# A nanobody against a HicB family antitoxin

The site poses a problem of mixed chemistry: nonpolar side chains and exposed loop backbone lie beside acidic helical surfaces, so a binder must cover the hydrophobic groups without stranding the charged ones. The target is a bacterial HicB family antitoxin from a type II toxin-antitoxin system, and the binder is a 118-residue nanobody, numbered sequentially. All structures and binding changes here are a computational model's predictions rather than observations.

Target: MGDQERYDISEVSLKPSLLTVIIFPDSGRYVAKCPELDLATEMDTPHEAVEAIVQMLKEYAEDYHSREEMFARSPNRAHHKPYIDVLLECKTDWDIQELLEIKYGHLHLQPVSTGVA

Starting nanobody: EVQLVESGGGLVQPGGSLRLSCTASGMITQIFLMGWYRQAPGNQRELAATIIINGSTRYADSVKGRFTISRDKNTVYLQMNSLKPEDTAVYYCHLIYRLLDGALQSYWGQGTQVTVSS

Structure prediction before any mutation:
């Protein structure tokens, strides 16, 4: 199986990142995925997908905070709490964006894994 | 293991100043949030001030303009000016950090007593 999640290092982060956002094309649209929090959304352009996942992060952090007892007892979501606590201390969208490492999938020329076998 | 060294508490008269410090050490790759929470007897622990990795700060309304949080590498400072009796509490250093294996962790200090008494 080739590397489906391999992506071009078109963006090099020189600072620590809290969360990963992976942007990749899918059937004429663009998916944004945050694997650490198991969040995903889809928009018509990469820019819109980044904006949407940032808003989704804000909304998730607020929801998590408002219903923390429920999330803390969930085996699939309790470990999200440290991430949520950092997100809640962000005052602006820029604060959140500075915590993201944005990676763009499938911009690298195919097929690296199949060509070397 | 992560270790915290907290210092700077004590007894002070109203209007006085104190400076708290908290130094983190151990197998830490990144610290995303450092801060101070406080708890007075009979109350729940509440935020006093936090600073995230990009330098952005947040303060409780009750301390805004009087307290200043700052960070130097793995040390966070809380400069507390114009102290009031209402500021009497145990102040806990809090950090959210990443270990060498990539895991994100939350850690609380043992606490430092601040007493403002006339």
């Amino acid at each position: 199986m080739g590397d489906q999640e391999r992506y071009d290092i078109s963006e090099v982060s020189l600072k620590p990142s809290l969360l990963t956002v992976i942007i990749f094309p899918d059937s004429g649209r663009y998916v944004a995925k945050c694997p650490e929090l198991d969040l995903a959304t889809e928009m018509d352009t990469p820019h819109e997908a980044v904006e949407a996942i940032v808003q989704m992060l804000k909304e998730y952090a607020e929801d998590y905070h408002s219903r923390e007892e429920m999330f803390a007892r969930s085996p699939n979501r309790a470990h999200h709490k440290p991430y949520i606590d950092v997100l809640l201390e962000c005052k602006t969208d820029w604060d959140i964006q500075e915590l993201l490492e944005i990676k763009y999938g499938h911009l690298h020329l195919q097929p690296v894994s199949t060509g070397v076998a | 293991e992560v270790q915290l060294v907290e210092s700077g508490g004590g007894l002070v008269q109203p209007g006085g100043s104190l400076r708290l410090s908290c130094t983190a050490s151990g197998m830490i790759t990144q610290i995303f949030l450092m801060g101070w929470y406080r708890q007075a007897p009979g109350n729940q622990r509440e935020l006093a001030a936090t600073i995230i990795i990009n330098g952005s700060t947040r303060y409780a309304d009750s301390v805004k303009g009087r307290f200043t949080i700052s960070r130097d590498k793995n040390t966070v400072y809380l400069q507390m000016n114009s102290l009031k009796p209402e500021d009497t509490a145990v102040y806990y250093c809090h950090l959210i950090y990443r270990l060498l294996d990539g895991a994100l962790q939350s850690y609380w200090g043992q606490g430092t007593q601040v007493t403002v008494s006339s």

Every mutation is in the nanobody, and each mutant is built on and compared with the running best, initially the starting design.

## CDR2 and the acidic surface

Mutant 1 changes leucine 33 to aspartate, threonine 50 to histidine, isoleucine 53 to tyrosine and asparagine 54 to arginine. Predicted binding is greatly reduced, and no reliable complex emerges. Leu33 in CDR1 originally lies against target Val86 and Glu89, while CDR2's Thr50 hydrogen-bonds to that glutamate, so Asp33 may introduce repulsion beside a useful polar contact.

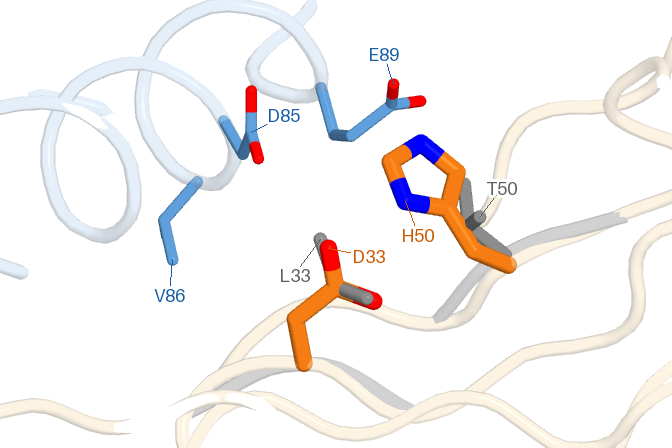
Leucine 33 to aspartate and threonine 50 to histidine on the earlier pose near target Val86 and Glu89, with old side chains gray, new ones orange and target residues blue. The close-ups each come from a single predicted structure, whose polar contacts are dashed; some don't hold up in repeat predictions, and the text doesn't count them.

Mutant 2, with serine 56 to aspartate, arginine 58 to methionine and leucine 104 to glycine, is far inferior by the score. Its placement is uncertain. Plausibly, Asp56 repels target Asp95, the serine's hydrogen-bond partner, while Met58 cannot replace the salt bridge to target Glu89.

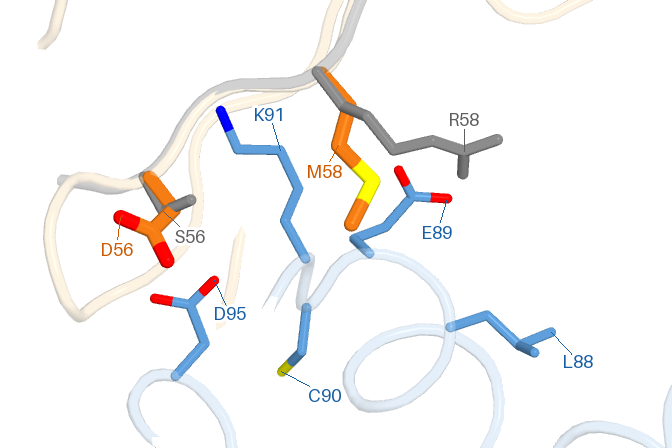
Arginine 58 to methionine and serine 56 to aspartate on the earlier pose, near target Glu89 and Asp95.

Mutant 3 combines leucine 33 to phenylalanine, threonine 57 to asparagine, arginine 58 to glycine and leucine 104 to phenylalanine. It is a much poorer predicted binder, with no dependable pose. Gly58 has no side chain for target Glu89, and Phe104 in CDR3 may crowd the leucine's partners, target Leu18, Pro82 and Tyr83.

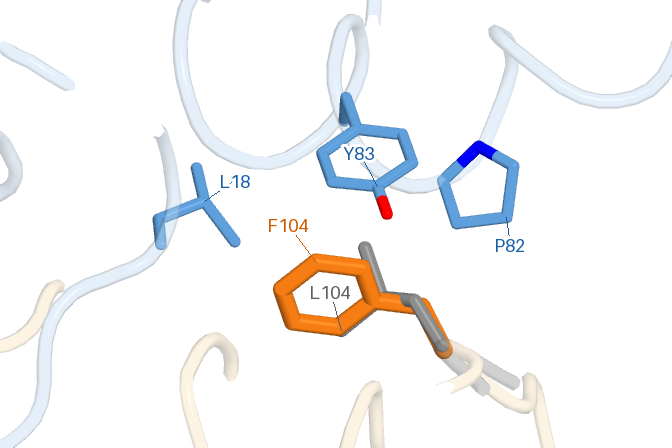
Leucine 104 to phenylalanine on the earlier pose, near target Leu18, Pro82 and Tyr83.

In mutant 4, phenylalanine 32 to tyrosine, leucine 33 to phenylalanine and arginine 98 to histidine greatly reduce predicted binding. Tyr32 adds a hydrogen bond to the backbone of target Pro16, but Phe33 loses target Val86. His98 only grazes the target loop, probably too short to reproduce the arginine's bonds to the Ser17 and Leu18 backbone.

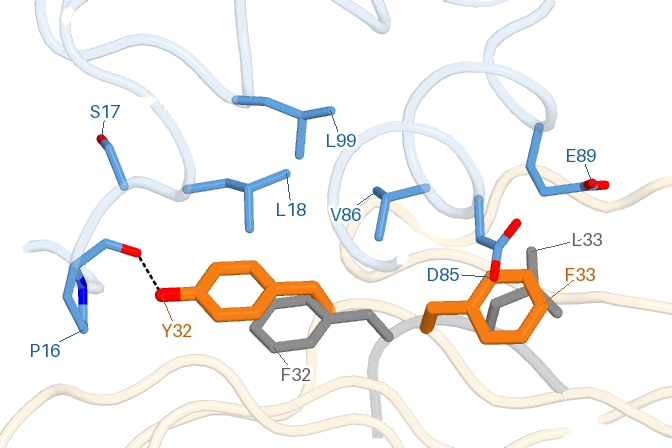
Phenylalanine 32 to tyrosine and leucine 33 to phenylalanine near target Pro16, Val86 and Glu89.

Mutant 5 carries isoleucine 52 to tyrosine, serine 56 to arginine and threonine 57 to serine, and is far inferior by the score. No trustworthy pose results. Ile52 sits against target Cys90 and Asp95, where two enlarged CDR2 side chains may not fit.

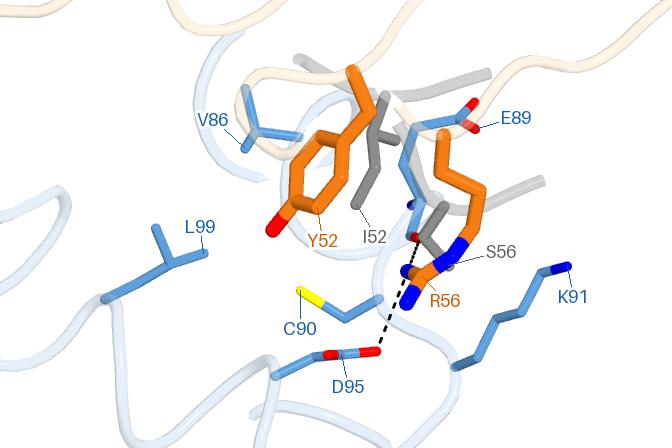
Isoleucine 52 to tyrosine and serine 56 to arginine near target Cys90, Lys91 and Asp95.

With asparagine 54 to aspartate and threonine 57 to aspartate, mutant 6 shows sharply reduced predicted binding. The complex is unresolved, but Asn54 originally hydrogen-bonds to target Asp95 and Glu98. Aspartate would replace that donor with a charge likely to repel both.

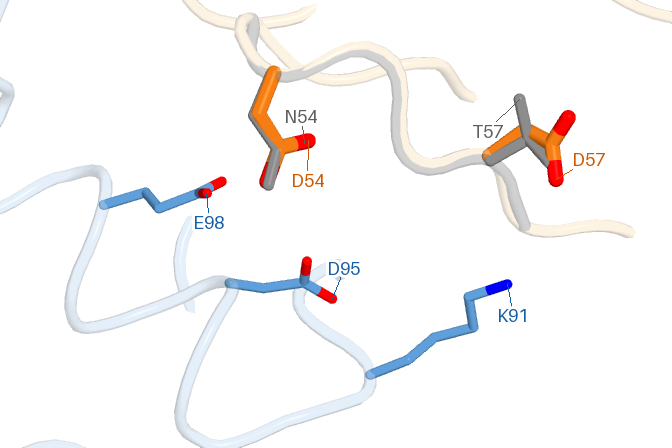
Asparagine 54 to aspartate and threonine 57 to aspartate on the earlier pose, near target Lys91, Asp95 and Glu98.

## CDR3 and the nonpolar patch

Mutant 7 changes isoleucine 96 to tryptophan and leucine 104 to serine. It is a far poorer predicted binder and cannot be placed reliably. Tryptophan may overfill the space Ile96 occupies against target Pro82, Asp85 and Val86, while serine offers little hydrophobic cover for target Leu18 and Tyr83.

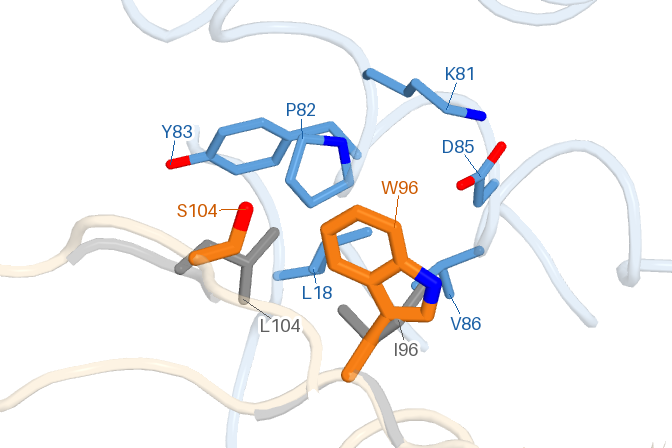
Isoleucine 96 to tryptophan and leucine 104 to serine on the earlier pose, near target Leu18, Pro82 and Val86.

Mutant 8, with phenylalanine 32 to tyrosine, threonine 57 to aspartate and isoleucine 96 to leucine, is inferior by the score. Asp57 gains a salt bridge to target Lys91, and Tyr32 bonds to the target's Ser17 backbone. However, Arg98 loses its bond to that backbone and Leu96 loses target Asp85, so the new polar contacts apparently do not compensate.

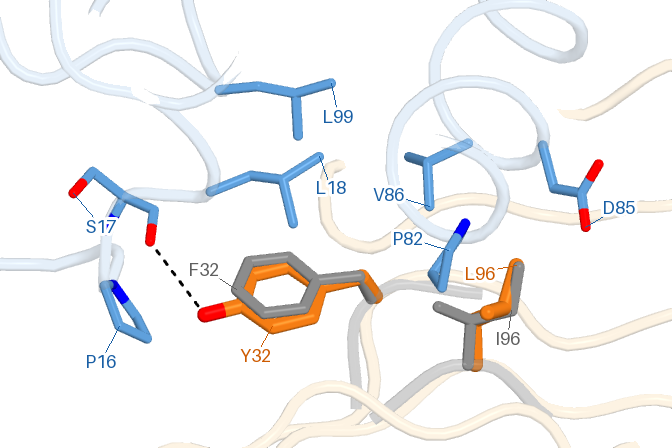
Phenylalanine 32 to tyrosine and isoleucine 96 to leucine near target Ser17, Pro82 and Val86.

Mutant 9 changes serine 56 to valine and leucine 104 to valine. Predicted binding is improved, and both mutations enter the running best. Val56 trades a hydrogen bond to target Asp95 for packing against target Lys91, and Val104 keeps target Leu18 and Tyr83 but releases Pro82. Compact nonpolar groups may fit better, although neither mutation is tested alone.

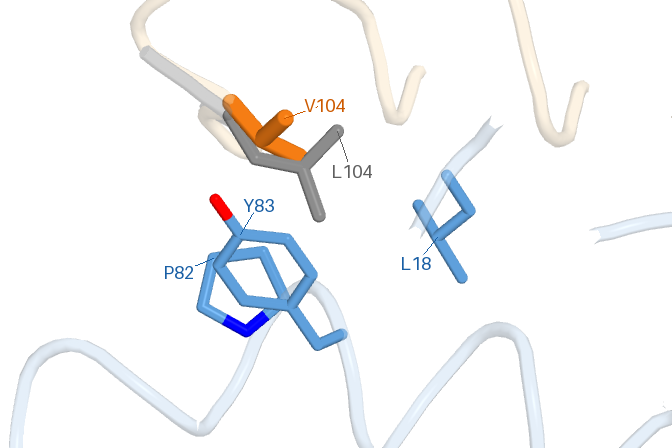
Leucine 104 to valine near target Leu18, Pro82 and Tyr83, with the old binder on the new pose.

## CDR1 and the target loop

In mutant 10, phenylalanine 32 to glycine and serine 106 to leucine greatly reduce predicted binding, leaving no credible pose. Ser106 only brushes target Pro82, whereas Phe32 spans target Ser17, Leu18 and Val86. Removing that bridge between loop and helix is the likelier cause.

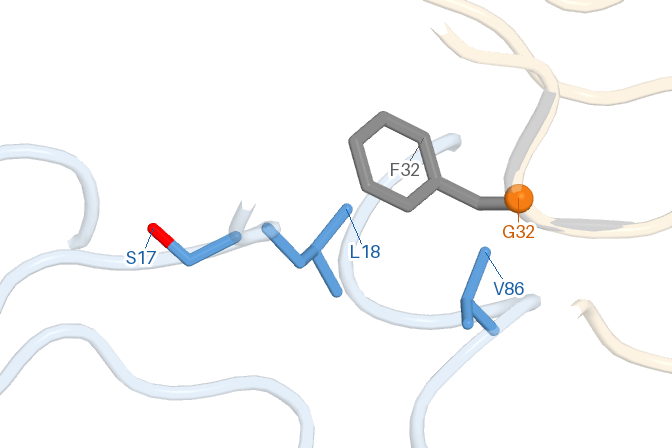
Phenylalanine 32 to glycine on the earlier pose, near target Ser17, Leu18 and Val86.

Mutant 11 combines phenylalanine 32 to asparagine, isoleucine 52 to valine and serine 106 to glycine. It is far inferior by the score, and its position is indeterminate. A small amide probably cannot replace the ring, and Val52 may reach target Glu89 and Cys90 less well.

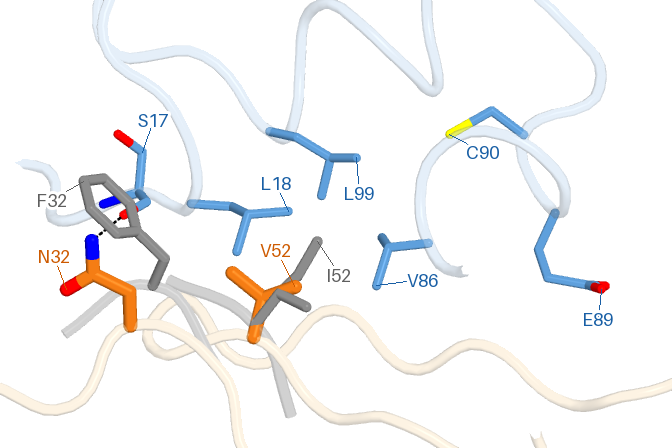
Phenylalanine 32 to asparagine and isoleucine 52 to valine near target Leu18, Val86 and Cys90.

Mutant 12 carries threonine 29 to serine, glutamine 30 to valine and glutamine 105 to glutamate. Predicted binding is essentially unchanged, and the mutations are not kept. Residue 29 still has no stable contact, Val30 meets target Pro16 as glutamine did, and residue 105 still skims target Pro82, suggesting a tolerant rim.

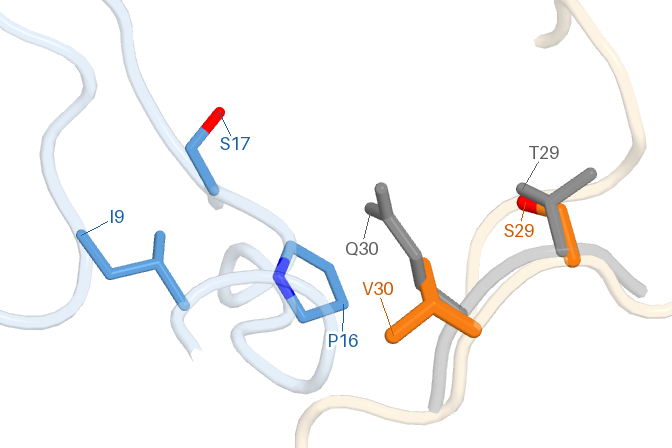
Glutamine 30 to valine and threonine 29 to serine near target Pro16 and Ser17.

## The helical face and its rim

Mutant 13, with isoleucine 53 to valine, arginine 58 to asparagine and glutamine 105 to aspartate, is a better predicted binder and becomes the running best. Asn58 replaces the salt bridge with hydrogen bonds to both the side chain and backbone of target Glu89. Val53 rests on target Pro16, whereas the isoleucine had only grazed target Leu99, and Asp105 stays peripheral. A positive charge at 58 therefore appears dispensable.

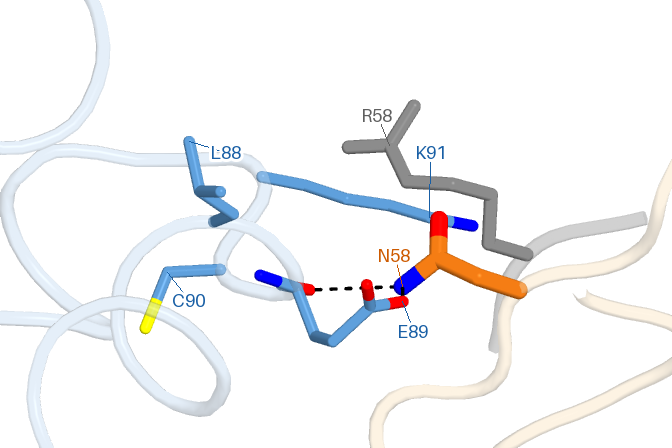
Arginine 58 to asparagine near target Glu89, Cys90 and Lys91.

Mutant 14 changes isoleucine 28 to aspartate and isoleucine 96 to leucine, and predicted binding is reduced. Residue 28 stays off the target, and Leu96 retains target Pro82, Asp85 and Val86. Leu33 and Thr50 lose packing against target Glu89, but Asn54 and Val104 gain hydrogen bonds, so the contacts give no clear explanation.

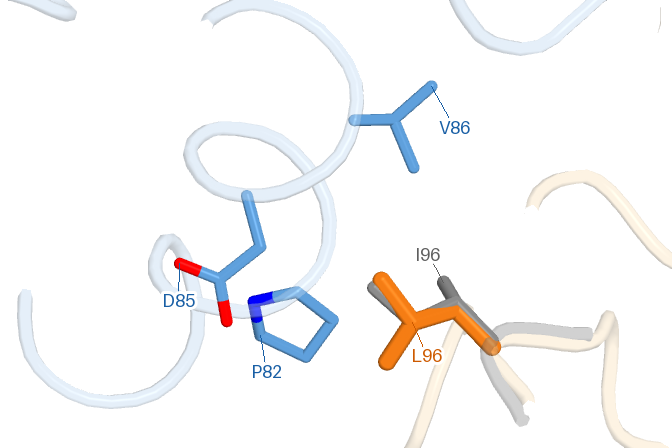
Isoleucine 96 to leucine near target Pro82, Asp85 and Val86.

Mutant 15 combines isoleucine 28 to threonine, phenylalanine 32 to tyrosine and valine 56 to histidine. It is inferior by the score. Tyr32 again bonds to the target's Ser17 backbone, His56 leaves target Lys91 to bond with Asp95, and Val53 loses target Pro16. The added hydrogen bonds may not repay the lost packing.

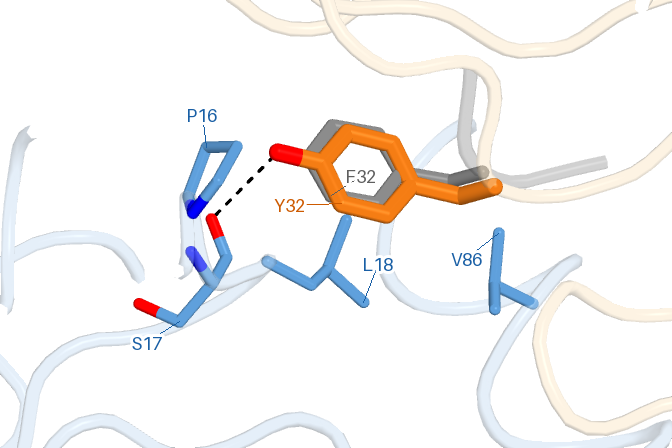
Phenylalanine 32 to tyrosine near target Ser17, Leu18 and Val86.

With glutamine 30 to asparagine and valine 53 to tryptophan, mutant 16 is a poorer predicted binder. Asn30 settles against target Pro16. Trp53 leaves that proline for target Lys15, Val86, Cys90, Asp95, Glu98 and Leu99, hydrogen-bonding to Glu98. The broader contact does not explain the decline, although covering acidic groups with a large ring may be costly.

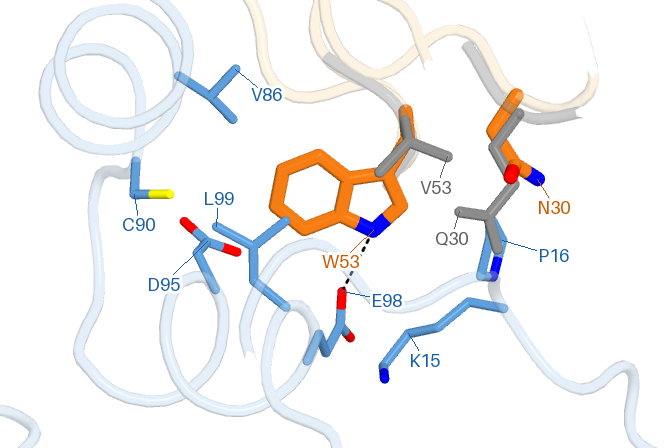
Valine 53 to tryptophan and glutamine 30 to asparagine near target Pro16, Asp95 and Glu98.

In mutant 17, isoleucine 31 to asparagine and phenylalanine 32 to threonine sharply reduce predicted binding. No convincing complex forms. Ile31 has no persistent target contact, which again points to the missing ring over target Leu18 and Val86.

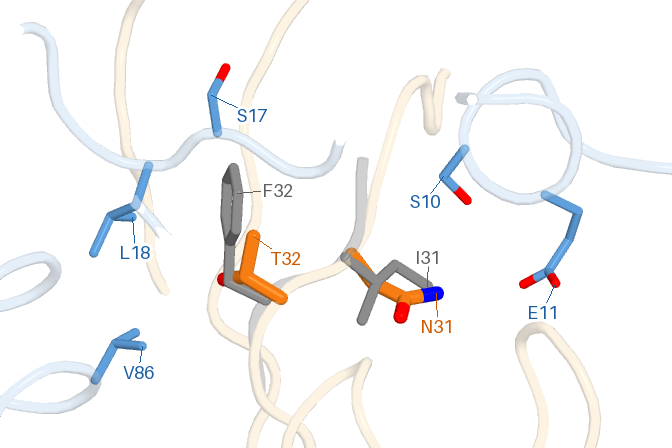
Phenylalanine 32 to threonine and isoleucine 31 to asparagine on the earlier pose, near target Ser17, Leu18 and Val86.

Mutant 18 changes glutamine 30 to aspartate, threonine 57 to isoleucine, isoleucine 96 to valine and leucine 99 to glycine. It is superior by the score, and all four mutations join the running best. Asp30 firms up a marginal contact with target Pro16, Ile57 preserves the backbone bond to target Lys91, and Val96 keeps target Pro82 and Val86 while releasing Asp85. Gly99, like the leucine, lies off the interface. Ile52 gains target Val86 and Asn54 bonds to the target's Asp95 backbone, suggesting closer seating that cannot be assigned to one mutation.

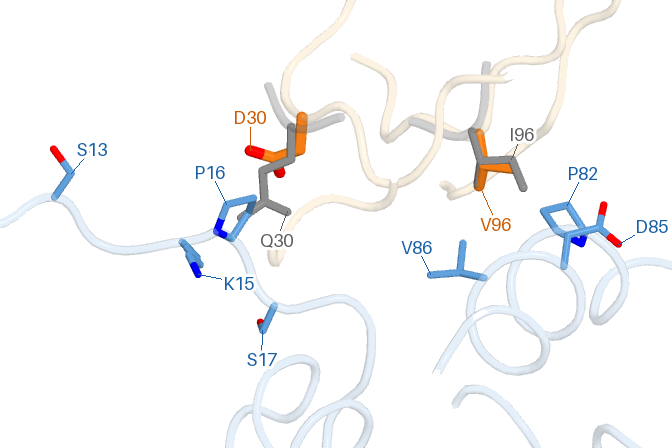
Isoleucine 96 to valine and glutamine 30 to aspartate near target Pro16, Pro82 and Val86.

Mutant 19 carries aspartate 30 to glutamate, threonine 50 to tyrosine and isoleucine 52 to threonine. Predicted binding is greatly reduced. Glu30 keeps target Pro16, but Tyr50 forfeits the hydrogen bond to target Glu89 and Thr52 loses target Val86. Arg98 also loses its bond to the target's Leu18 backbone, so the disturbance seems to spread beyond CDR2.

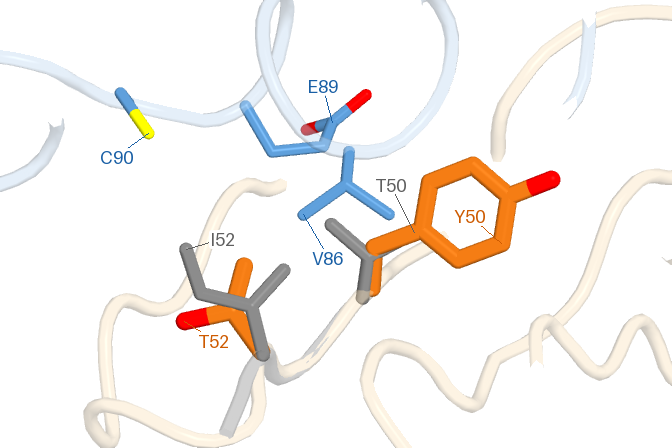
Isoleucine 52 to threonine and threonine 50 to tyrosine near target Val86 and Glu89.

## The complete interface

The best design is mutant 18, which also carries the mutations of mutants 9 and 13. It is a far better predicted binder than the starting nanobody, with a confidently modelled interface.

Final nanobody: EVQLVESGGGLVQPGGSLRLSCTASGMITDIFLMGWYRQAPGNQRELAATIIVNGVINYADSVKGRFTISRDKNTVYLQMNSLKPEDTAVYYCHLVYRGLDGAVDSYWGQGTQVTVSS

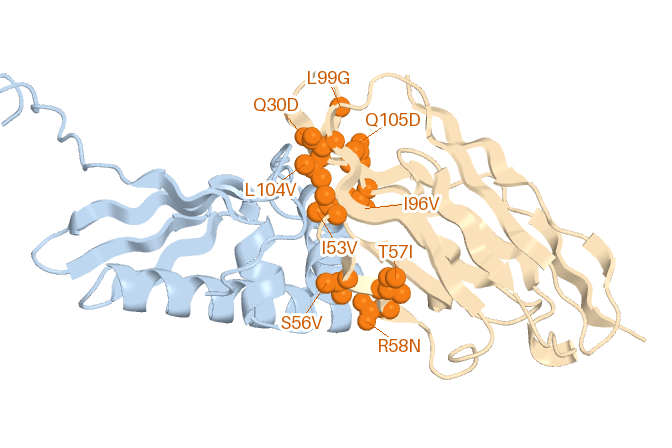
The final complex, with the target pale blue, the binder pale orange and side chains that differ from the start as orange spheres.

The predictions favor a hydrophobic center with well-placed hydrogen-bond donors around it, although mutations are only tested in groups. Binder Phe32 bridges the target's Pro16–Leu18 loop and Val86, supported by Leu33 and Ile52 on that valine. Compact valines suit binder positions 53, 56, 96 and 104, against target Pro16, Lys91, Pro82 and Tyr83 respectively.

For polar contacts, the predictions favor neutral donors facing the target's acids: binder Thr50 and Asn58 for Glu89, and Asn54 for Asp95 and Glu98. Binder Arg98 anchors the target's Ser17–Leu18 backbone. Position 57 holds target Lys91 through its own backbone and accepts isoleucine, while rim positions 30 and 105 tolerate several side chains.

The predictions disfavor replacing binder Phe32, even with tyrosine, and placing aspartate at 33, 54 or 56 beside the target's acids. They also disfavor large rings where aliphatic or small polar side chains already fit, and extra hydrogen bonds gained at the expense of packing.